# Reworking a nanobody against archaeal ribosomal protein uL29

The starting design is a 123-residue nanobody that sits with CDR1 and CDR3 against a mostly helical, glutamate-rich face of its target, the archaeal large ribosomal subunit protein uL29. Every structure and outcome here reflects a computed view of the interface, not a lab measurement.

Target sequence: MKLQELREMDEKELAEKIEELKAELRQVVSEIGKGGMVENPMRKRELRKEIARAYTVLTEKRRQKK

Starting nanobody: EVQLVESGGGLVQPGGSLRLSCAASGFTFGGWRMSWVRQAPGKGLEWVATISQDGGTIDYVDSVQGRFTISRDNAKKSLYLQMNSLRAEDTAVYYCARIMGPYRGGGIRISKRGQGTLVTVSS

The predicted pose of the binder on its target:
């Protein structure tokens, strides 16, 4: 997801998006733990990067809210 | 508030075609995977199709593969379902849904959905 799209989200939508990304990461990790083939092995790394970026934007929004 | 409004349903004969539309508002449409799900009378929700944020990844349930086409227009905040070669078993209320997580054989999790549009396929 592009940084500009995250910055267009308000704090509530961004929190929902972070929870969605975490849910996707848990599912990807669960598929690995079941011993199955992961169709996109880079997806775990990409999700972690997306989550980190989303938290950065959330922190920015909370500081600006003052 | 998040709103999803489906339209384009109706009565059609077997073999016919319909195009469903979904107008989205109140959220960053291009940032979310979107799906069509349907509910036949007296049955539970069935996943039909999913499209990624940029439209680059698309999946269908086997029973509609080759007959239905999901698409999106992020500039218009709209989701579409072109349904061709309709069959009686396609009769259902069709819902536009914003989903959580990937749909890859795991359960679909619906974050928001509309009120639906009825498709009836009957002779």
């Amino acid at each position: 997801m592009k940084l500009q799209e995250l910055r267009e989200m308000d704090e509530k939508e961004l929190a929902e998006k972070i929870e969605e990304l975490k849910a996707e990461l848990r599912q990807v990790v669960s598929e690995i733990g079941k011993g199955g083939m992961v169709e996109n092995p880079m997806r775990k790394r990409e999700l972690r990067k997306e989550i980190a970026r989303a938290y950065t934007v959330l922190t920015e929004k909370r500081r600006q809210k003052k | 508030e998040v709103q999803l409004v489906e339209s384009g349903g109706g009565l059609v004969q077997p073999g016919g075609s319909l195009r469903l539309s979904c107008a989205a508002s109140g959220f960053t449409f291009g940032g979310w995977r979107m799906s069509w799900v349907r509910q036949a009378p007296g049955k539970g929700l069935e996943w039909v199709a999913t499209i990624s944020q940029d439209g680059g990844t698309i999946d269908y349930v086997d029973s509609v593969q080759g007959r239905f086409t999901i698409s999106r227009d992020n500039a218009k905040k709209s989701l579409y379902l072109q349904m061709n070669s309709l069959r009686a078993e396609d009769t259902a209320v069709y819902y536009c849904a914003r989903i959580m997580g990937p749909y890859r054989g795991g359960g679909i999790r619906i974050s928001k959905r509309g009120q639906g549009t009825l498709v009836t396929v009957s002779s």

Numbering runs sequentially along each chain, without an antibody scheme. In CDR1, Thr28 and Trp32 hydrogen-bond to target Glu13, Trp32 lies across target Glu16, Lys17 and Glu20, and Arg33 forms salt bridges with target Glu20 and Glu24. In CDR3, Arg98 pairs with target Glu16, while Met100, Gly101 and Pro102 follow the target helix from Glu20 to Gln27.

Each round makes replacements in the running best, which is initially this design.

## Round 1: Gly30 to Ser

Binder Gly30, in CDR1, only grazes target Glu5. Engineered into the running best, serine preserves predicted binding and is not kept. Ser30 hydrogen-bonds to Glu5, but binder Gly101 loses its backbone hydrogen bond to target Glu20, so gain and loss may cancel.

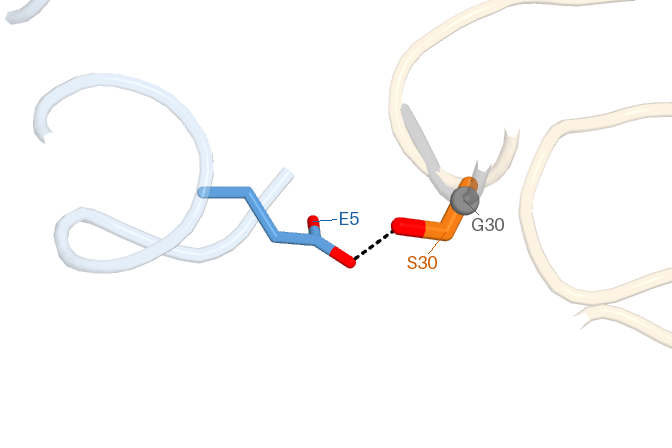
Gly30 to Ser beside target Glu5, with the old side chain in gray, the new one in orange and target residues in blue. These views use one predicted model apiece and draw its polar contacts as dashes; a bond that most other predictions lack is treated as absent in the text.

## Round 2: Thr28 to Arg and Arg104 to Asn

Binder Thr28 rests on target Met9 and hydrogen-bonds to Glu13, while Arg104 in CDR3 has no steady partner. For this variant, predicted affinity falls relative to the running best. No reliable pose emerges. A long arginine may fit poorly in threonine's place, though either replacement could be responsible.

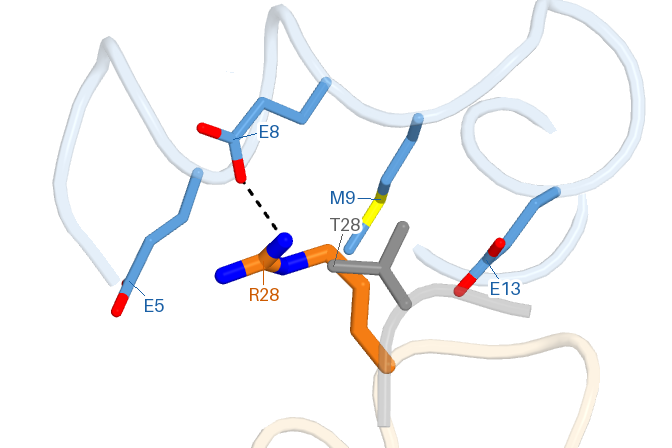
Thr28 to Arg, with target Glu5, Glu8, Met9 and Glu13.

## Round 3: Gly31 to Glu and Trp32 to Asn

The backbone of binder Gly31 hydrogen-bonds to target Lys17, and binder Trp32 contacts target Glu13, Glu16, Lys17 and Glu20. The pair's predicted effect on binding is unfavorable. The complex cannot be modelled confidently. Losing the broad indole ring and adding an acid near an acidic surface are both plausible costs.

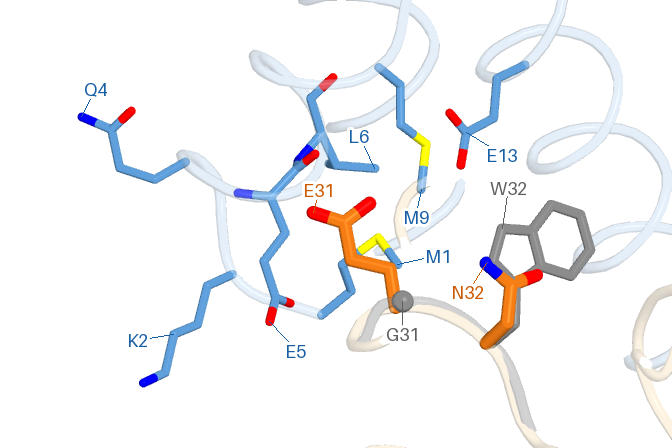
Gly31 to Glu and Trp32 to Asn laid onto the earlier pose, with target residues including Met1, Glu5, Met9 and Glu13.

## Round 4: Gly31 to Ile and Met100 to Arg

Binder Gly31 holds target Lys17 through its backbone, and Met100 in CDR3 leans on target Glu20. Together, the replacements loosen predicted binding. The binder's placement is uncertain. A branched residue may crowd CDR1, or arginine may fit less well than methionine despite its complementary charge.

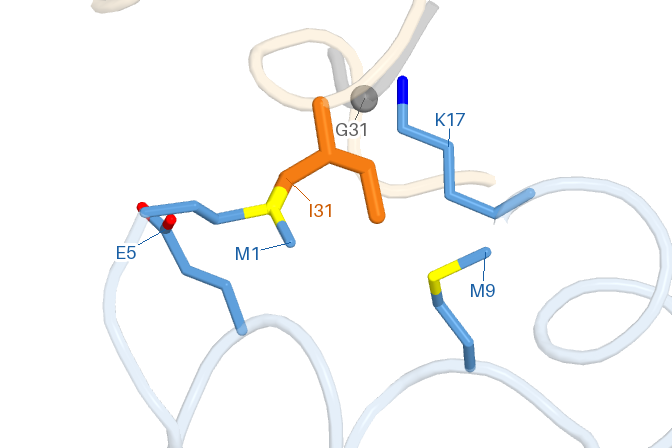
Gly31 to Ile, with target Met1, Glu5, Met9 and Lys17.

## Round 5: Arg33 to Leu and Gly101 to His

Binder Arg33 pairs with target Glu20 and Glu24 while sitting near the like charge of target Arg43. Binder Gly101 bonds to Glu20 through its backbone. Computed affinity falls for this variant. There is no dependable pose, but lost salt bridges or a ring pressed against the helix could explain the drop.

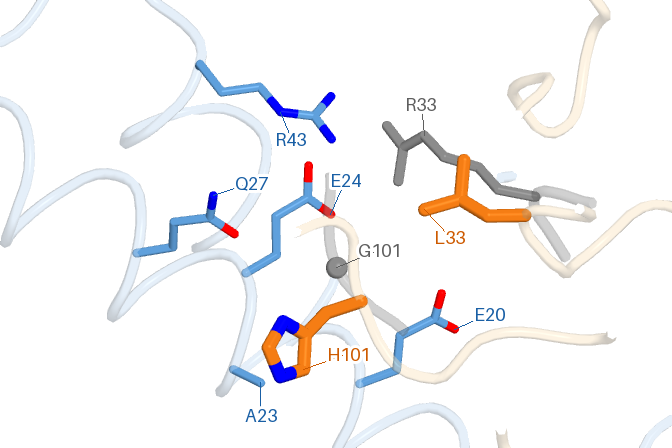
Arg33 to Leu and Gly101 to His, with target Glu20, Ala23, Glu24, Gln27 and Arg43.

## Round 6: Arg33 to His and Pro102 to Leu

Binder Arg33 bridges target Glu20 and Glu24 near Arg43, and binder Pro102 lies against target Glu24 and Gln27. The predicted effect on binding is strongly favorable, and both replacements enter the running best.

His33 hydrogen-bonds to Glu24, and the Leu102 backbone bonds to Gln27. A mostly neutral histidine may avoid repelling Arg43, while leucine supplies the backbone NH that proline lacks. The credit cannot be divided, but giving up salt bridges evidently need not hurt a prediction.

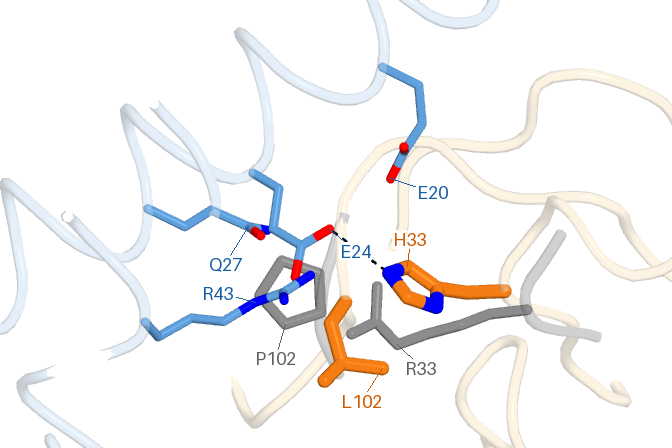
Arg33 to His and Pro102 to Leu, with target Glu20, Glu24, Gln27 and Arg43.

## Round 7: Phe27 to Ile and Arg98 to Lys

Phe27 in CDR1 just brushes target Glu13, and Arg98 in CDR3 forms a salt bridge with target Glu16. Built into the running best, the pair sharply loosens modelled binding.

Both new residues keep those contacts, and binder Trp32 gains packing against Glu13. However, binder His33, Met100 and Leu102 lose contacts with target Glu24, Glu19 and Gln27, respectively. These conservative replacements may alter how the loops are supported.

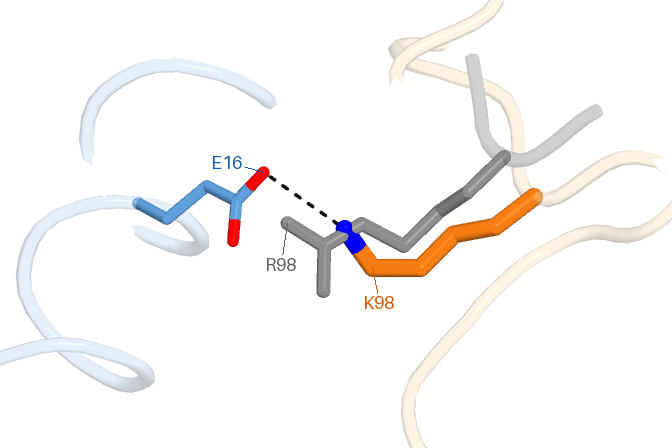
Arg98 to Lys, with target Glu16.

## Round 8: Trp32 to Glu

Binder Trp32 hydrogen-bonds to target Glu13 and covers Glu16, Lys17 and Glu20. With glutamate there, predicted affinity falls steeply. No convincing pose remains. This single replacement probably costs twice, removing a large packing surface and setting a negative charge among the target's glutamates.

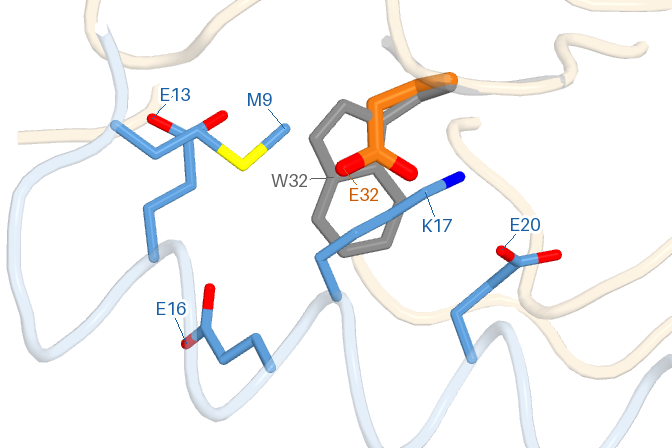
Trp32 to Glu laid onto the earlier pose, with target Met9, Glu13, Glu16, Lys17 and Glu20.

## Round 9: Gly101 to Asp

Binder Gly101 makes a backbone hydrogen bond to target Glu20. Aspartate's computed effect on binding is strongly unfavorable. The binder has no well-defined position. Glycine likely permits a close approach to the helix, whereas aspartate brings bulk and negative charge near target Glu20 and Glu24.

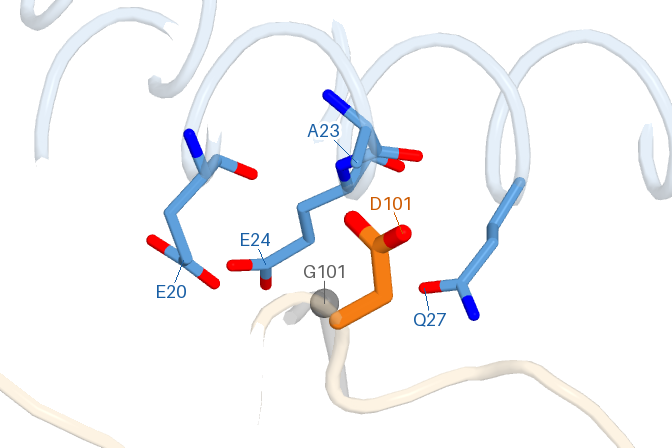
Gly101 to Asp laid onto the earlier pose, with target Glu20, Ala23, Glu24 and Gln27.

## Round 10: Ile99 to Asn and Met100 to His

In CDR3, Ile99 hardly reaches target Glu20, while Met100 lies on target Glu19 and Glu20. Introducing both replacements greatly loosens predicted binding. Without a trustworthy pose, one can only infer that at least one of these hydrophobic residues helps shape the loop or cover the helix.

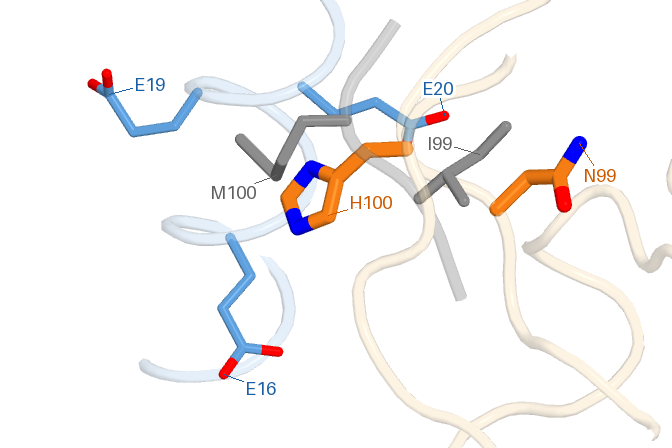
Ile99 to Asn and Met100 to His, with target Glu16, Glu19 and Glu20.

## Round 11: Tyr103 to Pro

Binder Tyr103, in CDR3, makes no consistent contact with the target. For the proline variant, predicted affinity rises, and it becomes the running best.

Pro103 has no steady contact either, but its neighbors gain some. Binder Leu102 settles onto target Gln27 and Val28, and binder Arg104 forms a salt bridge with target Glu31. Proline's restricted backbone probably favors a loop shape that presents both side chains.

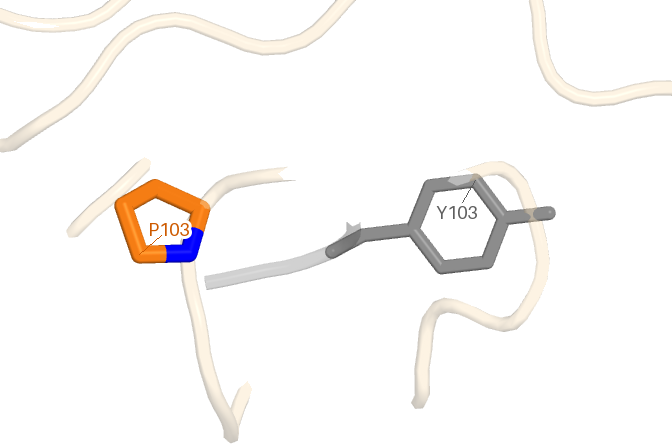
Tyr103 to Pro, with the old binder laid onto the new pose and no target residue close enough to draw.

## Round 12: Gly31 to Asn and Gly101 to Val

These binder glycines make backbone hydrogen bonds to target Lys17 and Glu20, respectively. The modelled effect on binding is strongly unfavorable. The pose is unresolved. As with earlier replacements at these positions, there may be too little room for the added side chains at one or both.

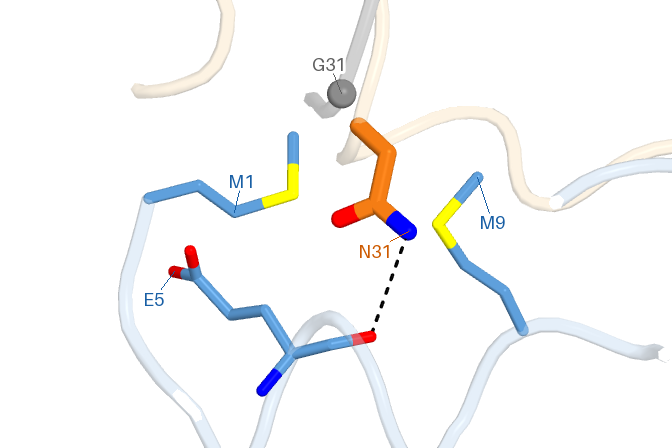
Gly31 to Asn, with target Met1, Glu5 and Met9.

## Round 13: Trp32 to Ala and Ile99 to Ala

Binder Trp32 spans target Glu13, Glu16, Lys17 and Glu20, whereas binder Ile99 only skims Glu20. Trimming both to alanine greatly loosens predicted binding. No reliable complex is found. Loss of the indole would fit round 8, although Ile99 may also matter as a loop support.

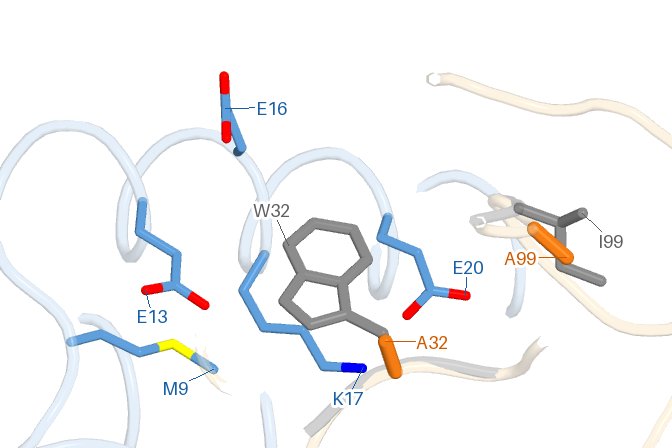
Trp32 to Ala and Ile99 to Ala laid onto the earlier pose, with target Met9, Glu13, Glu16, Lys17 and Glu20.

## Round 14: Arg104 to Asp

Binder Arg104 pairs with target Glu31 but also lies near the positive target Arg43. With the charge reversed, computed affinity falls sharply. Asp104 finds no steady partner, not even Arg43. The likely cost is the lost salt bridge, perhaps compounded by repulsion from Glu31.

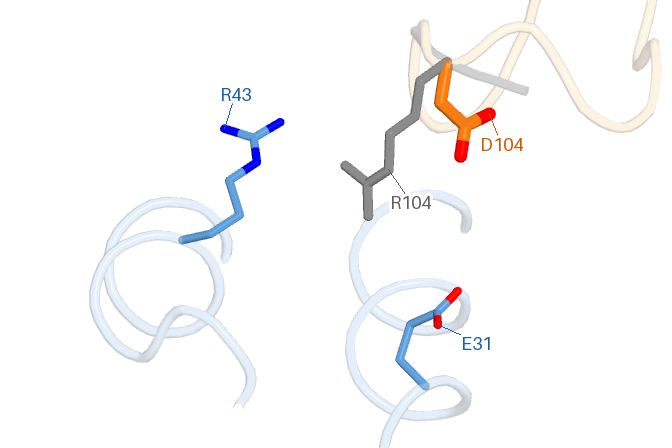
Arg104 to Asp, with target Glu31 and Arg43.

## Round 15: Gly30 to Ser and Ser111 to Asp

Binder Gly30 lightly touches target Glu5, and Ser111 in CDR3 has no regular target contact. The predicted effect on binding is favorable, and both replacements are carried forward.

Ser30 hydrogen-bonds to Glu5, Asp111 sits near the like charge of target Glu16, and binder Gln53 loses a hydrogen bond to target Lys17. The new bond may help, but serine alone was neutral in the round 1 background, so the contacts do not fully explain the gain.

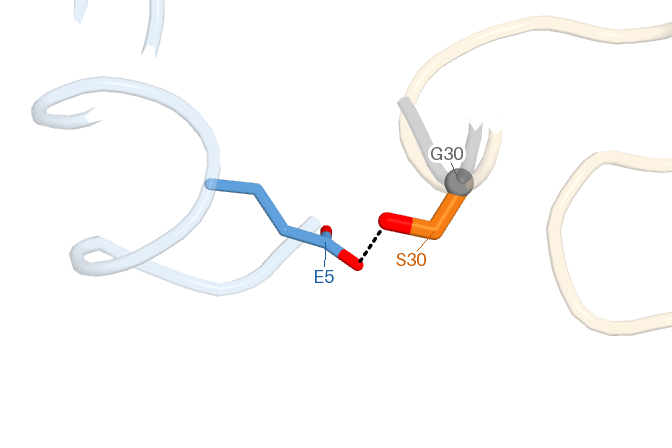
Gly30 to Ser, with target Glu5.

## Round 16: Leu102 to Asn

Binder Leu102 nestles against target Glu24, Gln27 and Val28, with a backbone hydrogen bond to Gln27. Placed in the running best, asparagine greatly loosens predicted binding.

Asn102 retains its Gln27 contacts but leaves Glu24 and Val28, and binder Arg104 loses its bridge to target Glu31. Since the backbone bond survives, leucine's nonpolar side chain appears important in its own right.

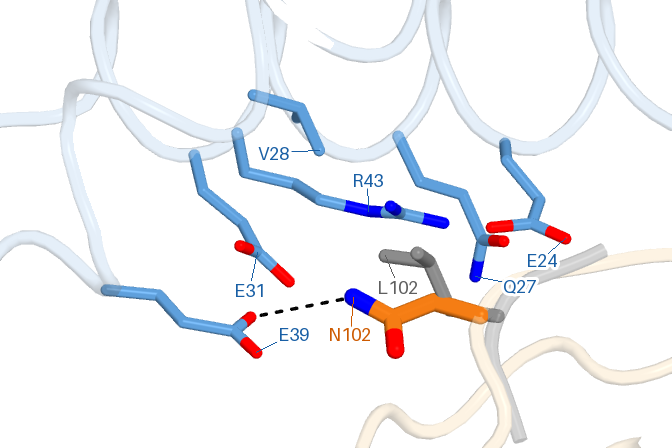
Leu102 to Asn, with target Glu24, Gln27, Val28, Glu31, Glu39 and Arg43.

## Round 17: His33 to Arg and Arg104 to Ser

Binder His33 hydrogen-bonds to target Glu24, while binder Arg104 pairs with target Glu31 and rests on Met37. Modelled affinity falls for this variant.

Arg33 regains its bridges to target Glu20 and Glu24, along with its closeness to Arg43. Ser104 merely grazes target Gln27, and binder Leu102 loses packing against Gln27 and Val28. The restored bridges seem not to offset the losses in CDR3, though neither replacement is isolated.

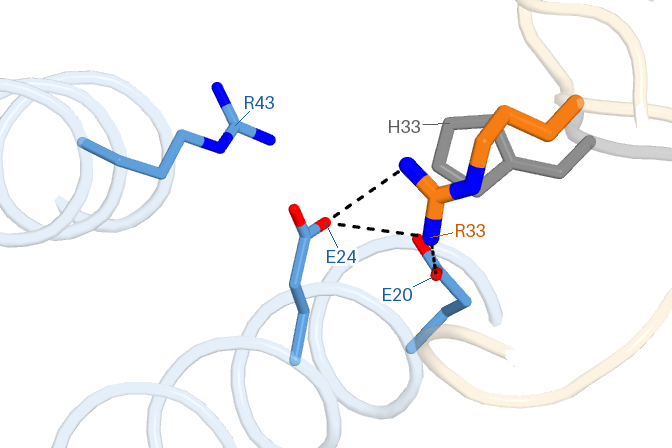
His33 to Arg, with target Glu20, Glu24 and Arg43.

## Round 18: Gly101 to Ala and Arg109 to His

Binder Gly101 bonds through its backbone to target Glu20, and Arg109 in CDR3 sits near the similarly charged target Arg26. The predicted effect on binding is strongly unfavorable.

Ala101 touches target Ala23 and Glu24 but lacks the backbone bond, and His109 has no steady contact. Binder Arg104 gains packing on target Glu31, while binder Trp32 loses it on Glu13 and binder Leu102 on Glu24 and Gln27. Even a methyl group may displace the loop, although His109 could contribute.

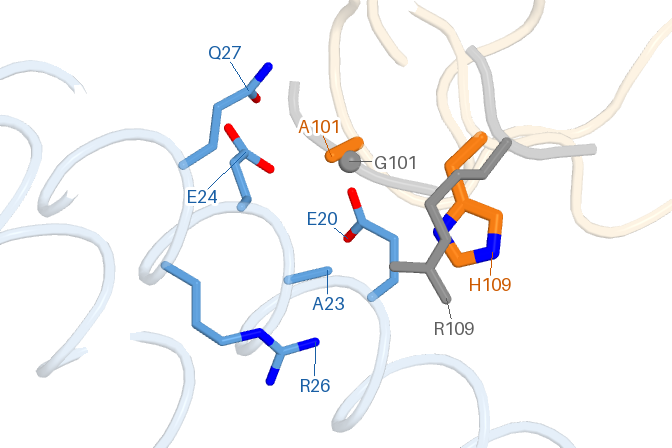
Gly101 to Ala and Arg109 to His, with target Glu20, Ala23, Glu24, Arg26 and Gln27.

## What this target wants from a binder

The overall best design comes from round 15 and carries Gly30 to Ser, Arg33 to His, Pro102 to Leu, Tyr103 to Pro and Ser111 to Asp. Its interface is modelled confidently, and its predicted binding is far better than that of the starting design.

Final nanobody: EVQLVESGGGLVQPGGSLRLSCAASGFTFSGWHMSWVRQAPGKGLEWVATISQDGGTIDYVDSVQGRFTISRDNAKKSLYLQMNSLRAEDTAVYYCARIMGLPRGGGIRIDKRGQGTLVTVSS

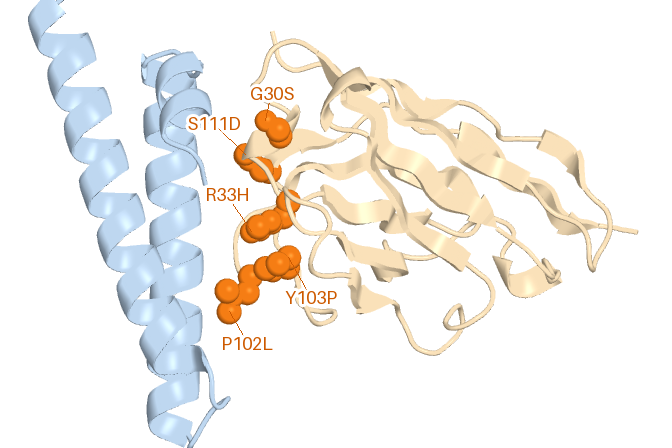
The whole final complex, with the target in pale blue, the binder in pale orange and side chains that differ from the start as orange spheres.

The predictions favor close packing along the target's acidic helix. The clearest evidence, from single replacements in the binder, supports a broad aromatic at 32, glycine at 101, a hydrophobic leucine at 102, proline at 103 and a long, positive side chain at 104 that reaches target Glu31.

Paired replacements give more tentative support to binder Thr28, Gly31, Ile99 and Met100, to keeping Phe27 with Arg98, and to Ser30 with Asp111. At 33, they favor a histidine that bonds to target Glu24 without bringing a full positive charge near target Arg43.

The predictions argue against acids at binder positions 32, 101 and 104, added bulk where glycines meet the target, and polar substitutes for the hydrophobic CDR3 residues. They favor side chains that keep both loops seated, so check each replacement for what it does to its neighbors' contacts as well as its own.